A nanobody against a bacterial DUF6876 domain-containing protein

The surface that this nanobody covers on its target, a bacterial DUF6876 domain-containing protein, has three parts: a helical stretch bearing both hydrophobic and charged side chains, a neighbouring loop, and a nonpolar patch of strand. Structures and binding effects alike are computed here, and none is measured.

Target sequence: MKGHKMHLEIQDLSQFTGTQYWYKNSLFPGYTYTDGVKYVATQANAYWLMDAILSHQLIPKVKRELFQQWTLTLTENSAAVLVCDDGNDNVVMQIHIAFTDFPLSEIKMYLTNKVLLLPSEY

Starting nanobody: QVQLQESGGGLVQAGGSLRLSCKASGIIVRNSIVTWYRQAPGKERELVALIISMGITYTVDSVKGRFTISRDNVQNTVYLEMNNLKPEDTAVYYCNAKISEEDTDYWGQGTQVTVSS

This is the structural model for those sequences.
Amino acid sequence: MKGHKMHLEIQDLSQFTGTQYWYKNSLFPGYTYTDGVKYVATQANAYWLMDAILSHQLIPKVKRELFQQWTLTLTENSAAVLVCDDGNDNVVMQIHIAFTDFPLSEIKMYLTNKVLLLPSEY
Amino acid sequence: QVQLQESGGGLVQAGGSLRLSCKASGIIVRNSIVTWYRQAPGKERELVALIISMGITYTVDSVKGRFTISRDNVQNTVYLEMNNLKPEDTAVYYCNAKISEEDTDYWGQGTQVTVSS
């Protein structure tokens, strides 16, 4: 069932080269996210992706990585894989997602200094 | 008032199965991050599994393929299904819930799981 049209194209992300505002996450208020991440979350109905990334900070091997690159990649049958790496091609963890309607085949976000941001905002 | 009530622990032979329950009141588990931790005697409490609002789950490598976390939104309950249990799984298992904009987590009382060889 598709209740409304998600509107997000890859070229829309390049406009975010920094952030004007810092938004608190409701479940993890010690973390903030940028204008670019908010745009993705609202346009792609993807606050769940932010929640997934931030909830995995409860895992010690993830939390101790000072710089984290999170990549969501769509796979067959509306499934996806969410991968955390340290920015140097060392995978920290991999999460299988059974279903998502995320509108892009791939998106990356960085988590550093407790801020979730787009690579273009780094 | 938030309360978490664990149940389903007990004594089981190695290779056996148990299903732990974390029944919540005062919060909605669908909107929460619910985590199972365990603590063996003399060891630090360790994360076992978690589930978030979209039903995305994580399970630590040491129990991967043997333990499954799940949620029943109607019963407001989170489960930990434990299969192929080993003596090293012996511990007190705790349910934890994290909800929006609170400085502290909510914890259950714990349920003992003992796996005999």

Numbering runs sequentially along each chain and follows no antibody scheme. At the start, the binder's CDR1 and CDR3 meet the target loop at S26 to F28. CDR2 lies across the target's helical W48, D51, A52 and H56 and reaches strand residues M93 and I97, while the framework meets target L58 and K61. Each mutant is made from the best design so far, the incumbent, and compared with it.

If the binder is given I33S and I52N, it is predicted to bind the target worse. I33 in CDR1 packs against target L27, F28 and S55, and I52 in CDR2 against target D51 and A52. The mutant cannot be placed with confidence, so its contacts are unknown, but small polar groups are plausibly poor replacements for this hydrophobic bulk.

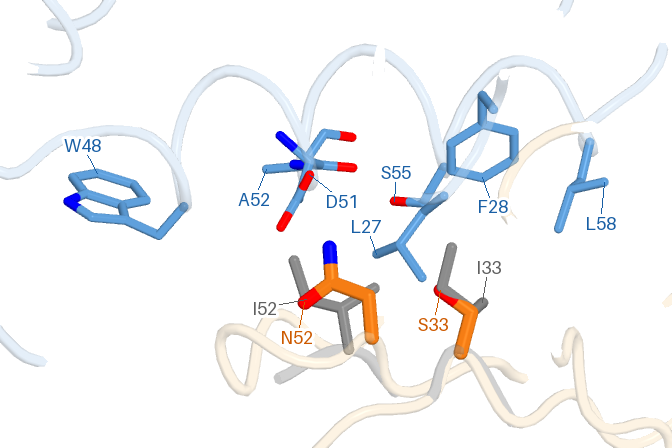
I33S and I52N, laid onto the earlier pose near target L27, F28, D51 and A52, with old side chains gray, new ones orange and target residues blue. Throughout, dashed lines are the polar contacts of just the one model drawn; the description keeps to bonds found in a majority of the models.

With I33T and I52S, predicted affinity decreases relative to the incumbent, and again no reliable pose emerges. Threonine keeps the branching of isoleucine, but both new side chains are shorter and carry hydroxyls. At least one of these positions seems to need a larger nonpolar group.

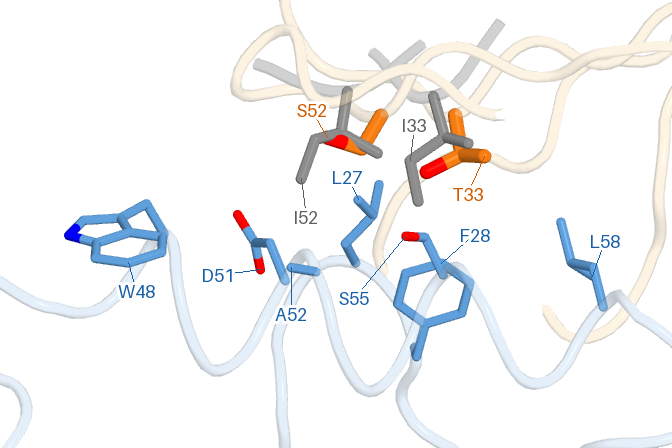
I33T and I52S with target L27, F28, D51, A52 and S55.

Checked in silico, V29S with S32Q looks like a large upgrade, and it becomes the incumbent. Neither CDR1 position had a steady target contact; now S29 still has none and Q32 only grazes target L27. Elsewhere, binder N31 gains a hydrogen bond to target D51 and S100 packs on target L27, while I52 loses target D51 and Y58 loses target H56. The benefit may be indirect, through the way CDR1 sits, and cannot be assigned to either substitution.

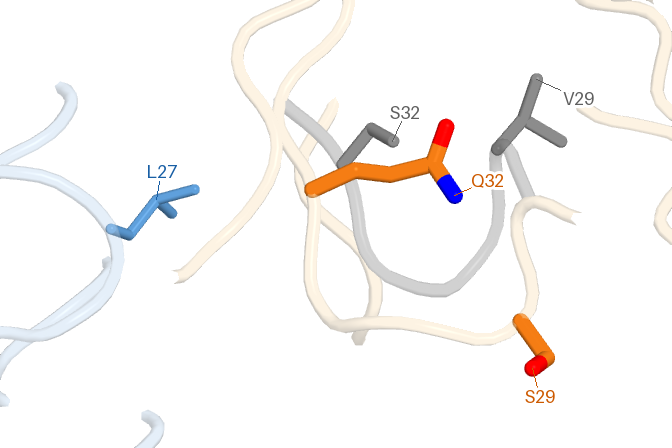
V29S and S32Q with target L27.

Given L50T and I56K, the binder is expected to bind far worse. In CDR2, L50 packs on target L58, and I56 lightly brushes target W48, A52, H56, I95 and I97. The mutant has no dependable pose. Bringing a hydroxyl and a charge to these largely nonpolar surfaces is a plausible cause.

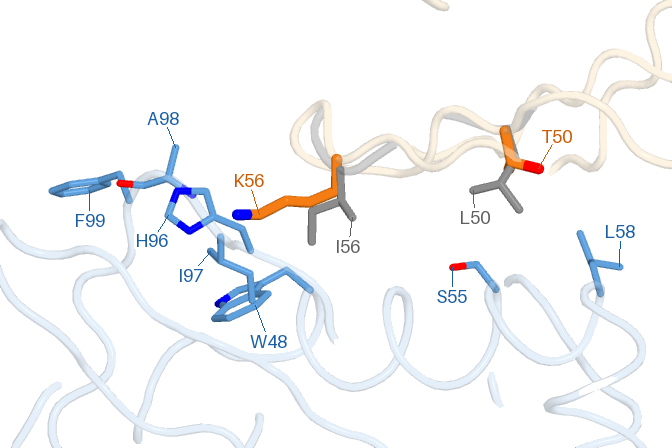
L50T and I56K, laid onto the earlier pose near target W48, L58 and I97.

The E101V mutant has a much lower predicted affinity than the incumbent. E101 in CDR3 makes a backbone-to-backbone hydrogen bond with target S26, whereas valine holds no steady contact, and the bond from binder N31 to target D51 also disappears. A side chain can evidently matter even where the backbone makes the contact, perhaps by influencing the loop's shape.

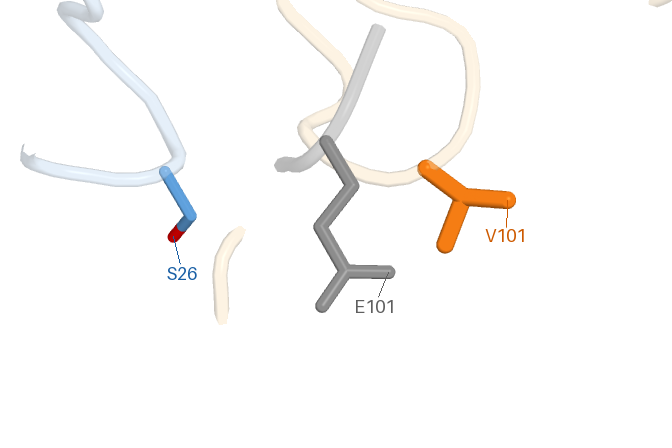
E101V with target S26.

In the model, T35F with K98N looks like a downgrade. T35 in CDR1 skims target L58 and K98 in CDR3 packs on target F28; both replacements pack on target L27 instead, and the pose shifts. Binder R30 gains contact with target N45 and a salt bridge to target D101, and N31 packs on target Y47. These gains apparently do not repay the lost contacts of binder N31, I33 and L47 with target D51, S55 and L58, respectively.

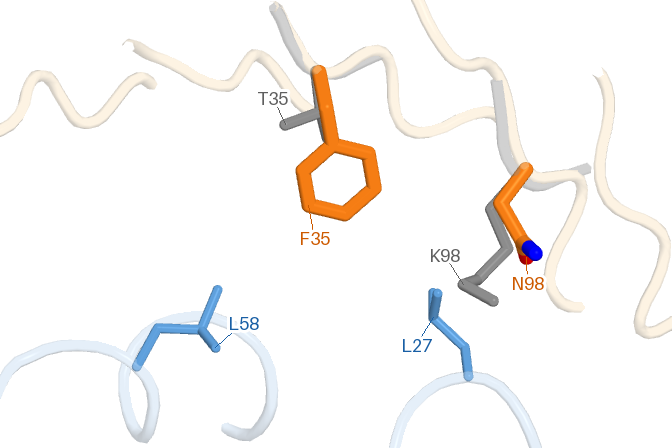
T35F and K98N with target L27 and L58, the old binder laid onto the new pose.

If the binder receives I56L and Y58R in CDR2, it is expected to bind less well. The pose shifts, and L56 settles against target A52. R58 keeps the tyrosine's packing on target I59 and M93 and adds H56, but it brings a positive charge close to target K61. That repulsion may outweigh the added packing.

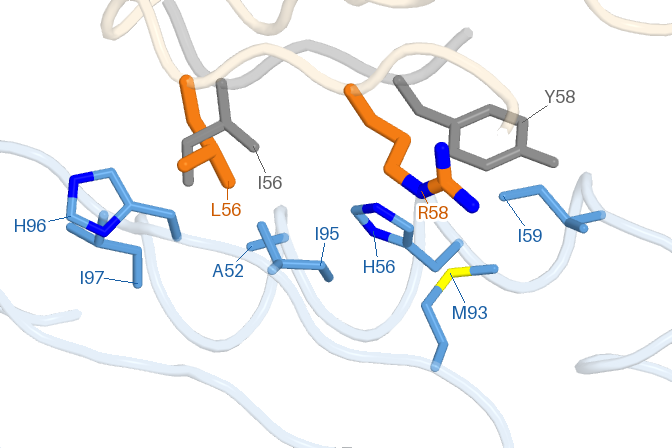
I56L and Y58R with target A52, H56, I59 and M93.

For L50V with D103I, computed affinity falls steeply. The shorter valine no longer reaches target L58, and isoleucine loses the faint touch that D103 in CDR3 makes on target P29. Binder I56 gains packing on target I97, but I33 leaves target S55 and S100 leaves target S26 and L27. Leucine's reach may matter at position 50, though either substitution could be responsible.

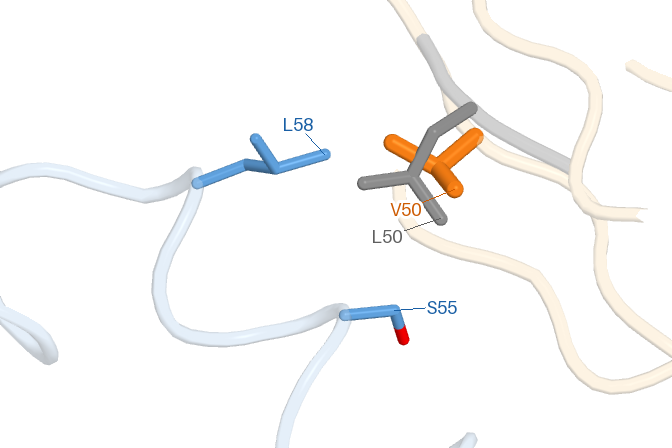
L50V with target S55 and L58.

Modelled alone, M54V looks like an upgrade and is carried forward. Both side chains at this CDR2 position pack on target W48, and binder I52 now regains target D51. A compact, less flexible valine may cover the tryptophan while letting its neighbours sit closer to the helix.

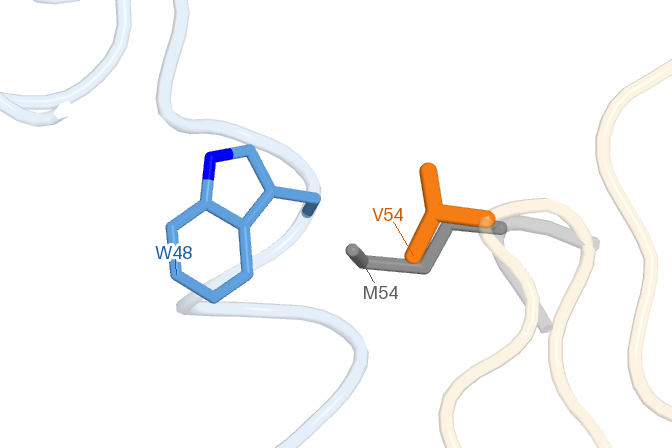
M54V with target W48.

A binder given I56R is predicted to bind much worse. In the incumbent, I56 packs on both target W48 and I97. Arginine keeps only the tryptophan, and new packing of binder L50 on target S55 does not compensate. This single substitution suggests that the hydrophobic site between helix and strand accepts a positive charge poorly, consistent with the earlier lysine mutant.

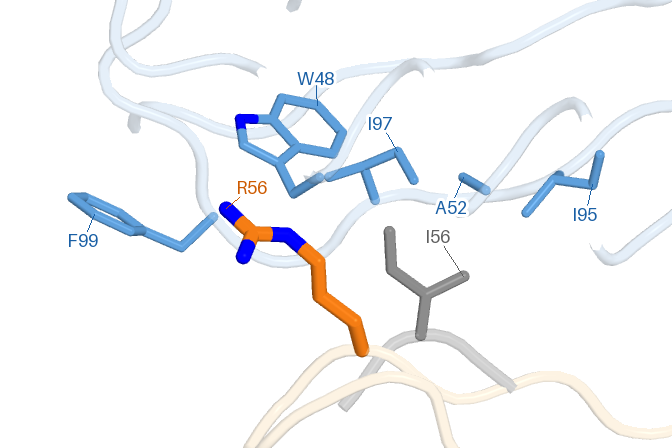
I56R with target W48, A52, I95 and I97.

With I33L and I52L, predicted affinity rises, and this mutant becomes the incumbent. L33 keeps the packing on target F28 and S55. L52 keeps target D51 and A52 and adds S55, while framework L47 gains target I59. Unlike the polar replacements tried here, leucine preserves size and hydrophobicity, and moving the branch point outward may improve the fit at one or both positions.

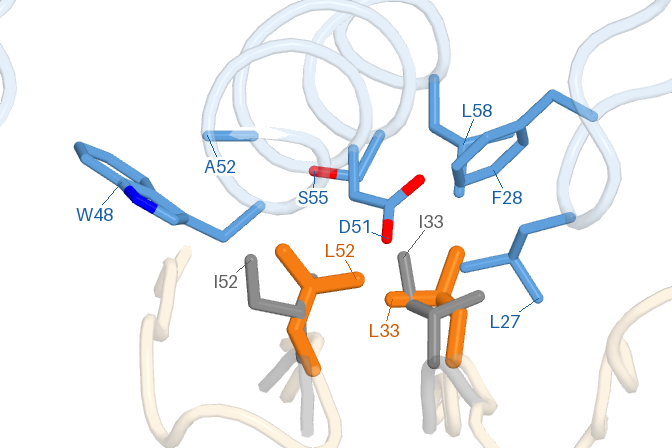
I33L and I52L with target F28, D51, A52 and S55.

Checked in silico, E101V with D103S looks like a downgrade. Valine again forfeits the backbone bond to target S26, and serine loses the light contact with target P29. Also gone are the hydrogen bonds from binder N31 to target D51 and from S100 to target S26, along with L52's packing on target S55. Given its earlier effect alone, E101V is the likelier cause.

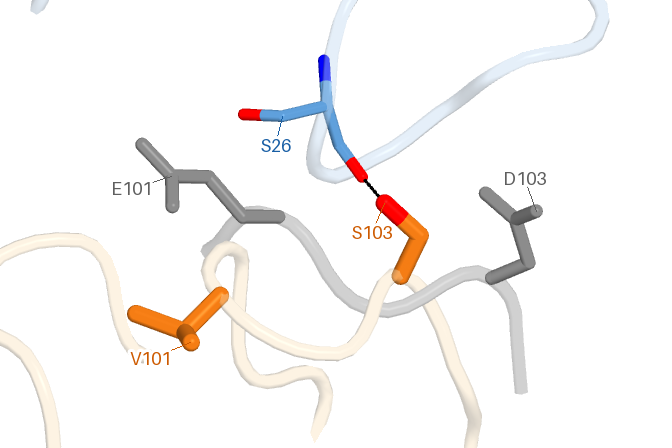
E101V and D103S with target S26, the old binder laid onto the new pose.

If N31I and I99T are introduced, the binder is predicted to bind worse. Isoleucine cannot replace the asparagine's hydrogen bond to target D51 and finds no steady contact. Position 99 in CDR3 only skims target S26 and L27 with either side chain, yet binder S100 and E101 lose their hydrogen bonds to target S26. Packing of Q32 on target L27 and a salt bridge from binder D61 to target K61 appear insufficient compensation.

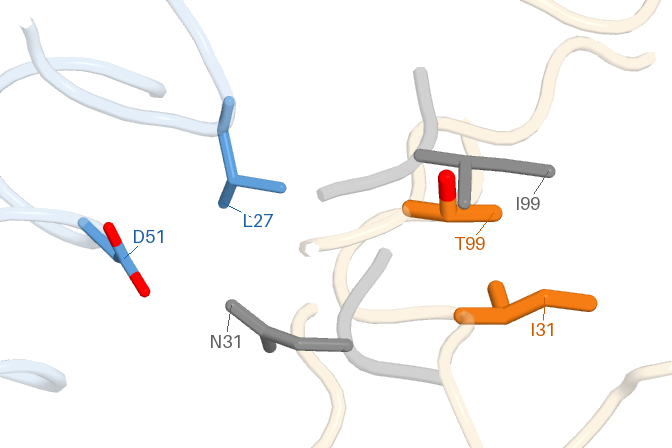
N31I and I99T with target L27 and D51.

The E102F mutant roughly matches the incumbent in predicted affinity and is not adopted. The CDR3 glutamate lies at the fringe of target S26 and P29, and phenylalanine merely grazes S26. With so little surface to bury, an aromatic ring presumably has little to offer.

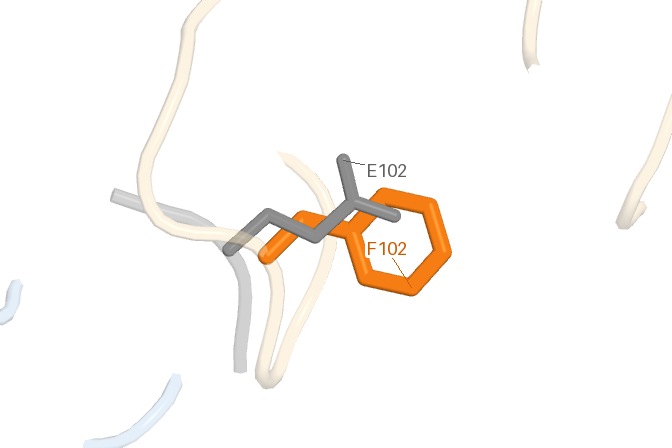
E102F, with no target residue near enough to be drawn.

By computation, K98R with D103S looks like a large downgrade. Arginine retains the lysine's packing on target F28, and it both packs on target L27 and hydrogen-bonds to its backbone. S103 loses the slight touch on target P29, and binder S100 trades its bond to target S26 for packing on target L27. The contacts do not readily explain so large a drop.

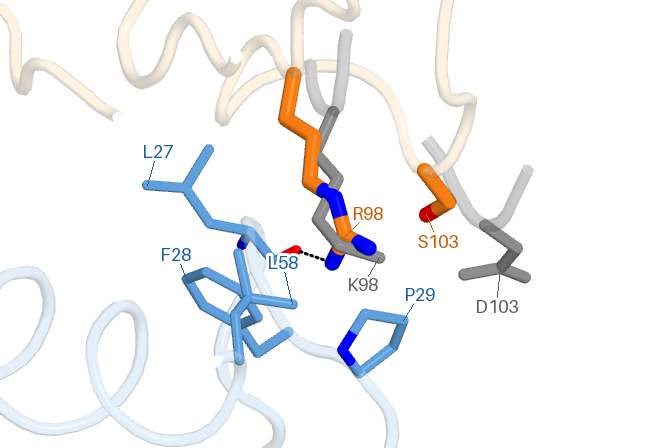
K98R and D103S with target L27, F28 and P29.

Given L33Y and D103Y, the binder is expected to bind far worse. Y33 keeps target F28 and S55, adds L58 and hydrogen-bonds to the S55 backbone, while Y103 packs on target S26 and P29. However, binder N31 loses its bond to target D51, and L52 loses target D51 and S55. The bulky rings may make their own contacts at the price of holding other residues off the helix.

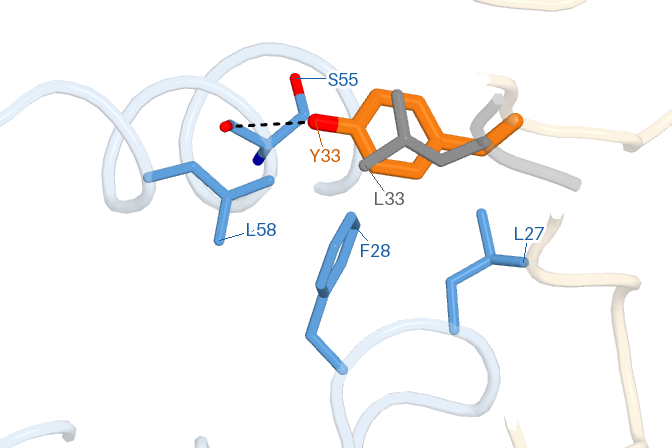
L33Y with target L27, F28, S55 and L58.

For Y58L with E101P, predicted affinity drops sharply, and the pose shifts. The new leucine keeps target I59 but exchanges target H56 and M93 for S55 and L58. Proline, which lacks a backbone NH and constrains the chain, only grazes target S26 where glutamate was hydrogen-bonded. Binder L33 moves from target S55 to L27 and L50 gains target S55, while N31 loses target D51 and L47 loses target I59. Either substitution could drive the decline.

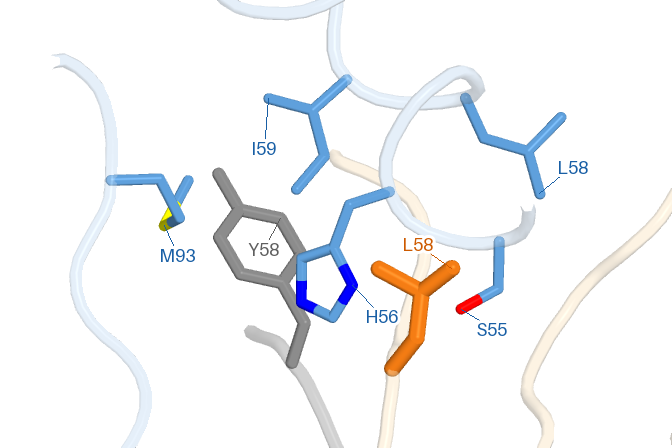
Y58L with target S55, H56, L58, I59 and M93.

The best design overall carries V29S, S32Q, I33L, I52L and M54V. Its modelled interface is confident, and it is predicted to bind far better than the start.

Final nanobody: QVQLQESGGGLVQAGGSLRLSCKASGIISRNQLVTWYRQAPGKERELVALILSVGITYTVDSVKGRFTISRDNVQNTVYLEMNNLKPEDTAVYYCNAKISEEDTDYWGQGTQVTVSS

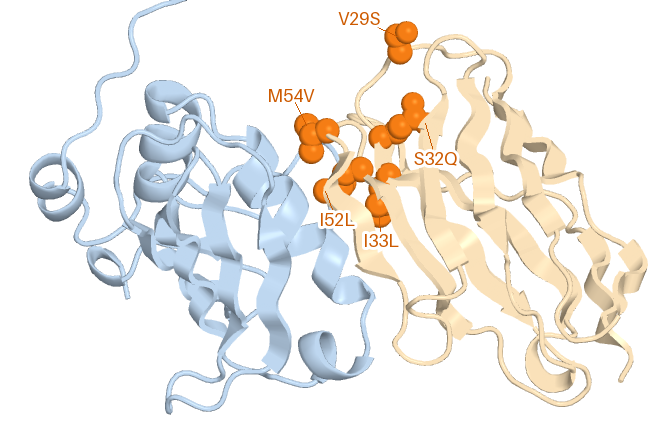
The final complex, with the target pale blue, the binder pale orange and side chains that differ from the start as orange spheres.

The predictions favor medium-sized aliphatic side chains across this target's helical face: binder L33 on target F28 and S55, L52 on target D51, A52 and S55, V54 on target W48, and I56 between target W48 and I97. Beside them, they favor keeping binder L47 and L50 near target L58, the aromatic Y58 on target H56, I59 and M93, and K98 on target F28. The favored polar anchors are binder N31 to target D51, and binder S100 and the backbone of E101 to target S26, with the S29 and Q32 pair perhaps helping indirectly.

They disfavor a positive charge at binder position 56 and valine at 101. From paired substitutions, and so less certainly, they also disfavor small polar residues at 33 and 52, tyrosine at 33, shorter side chains at 50, arginine near target K61, and replacing D103. Extra contacts are not predicted to help when they cost the binder its established hold on the target's helix and loop.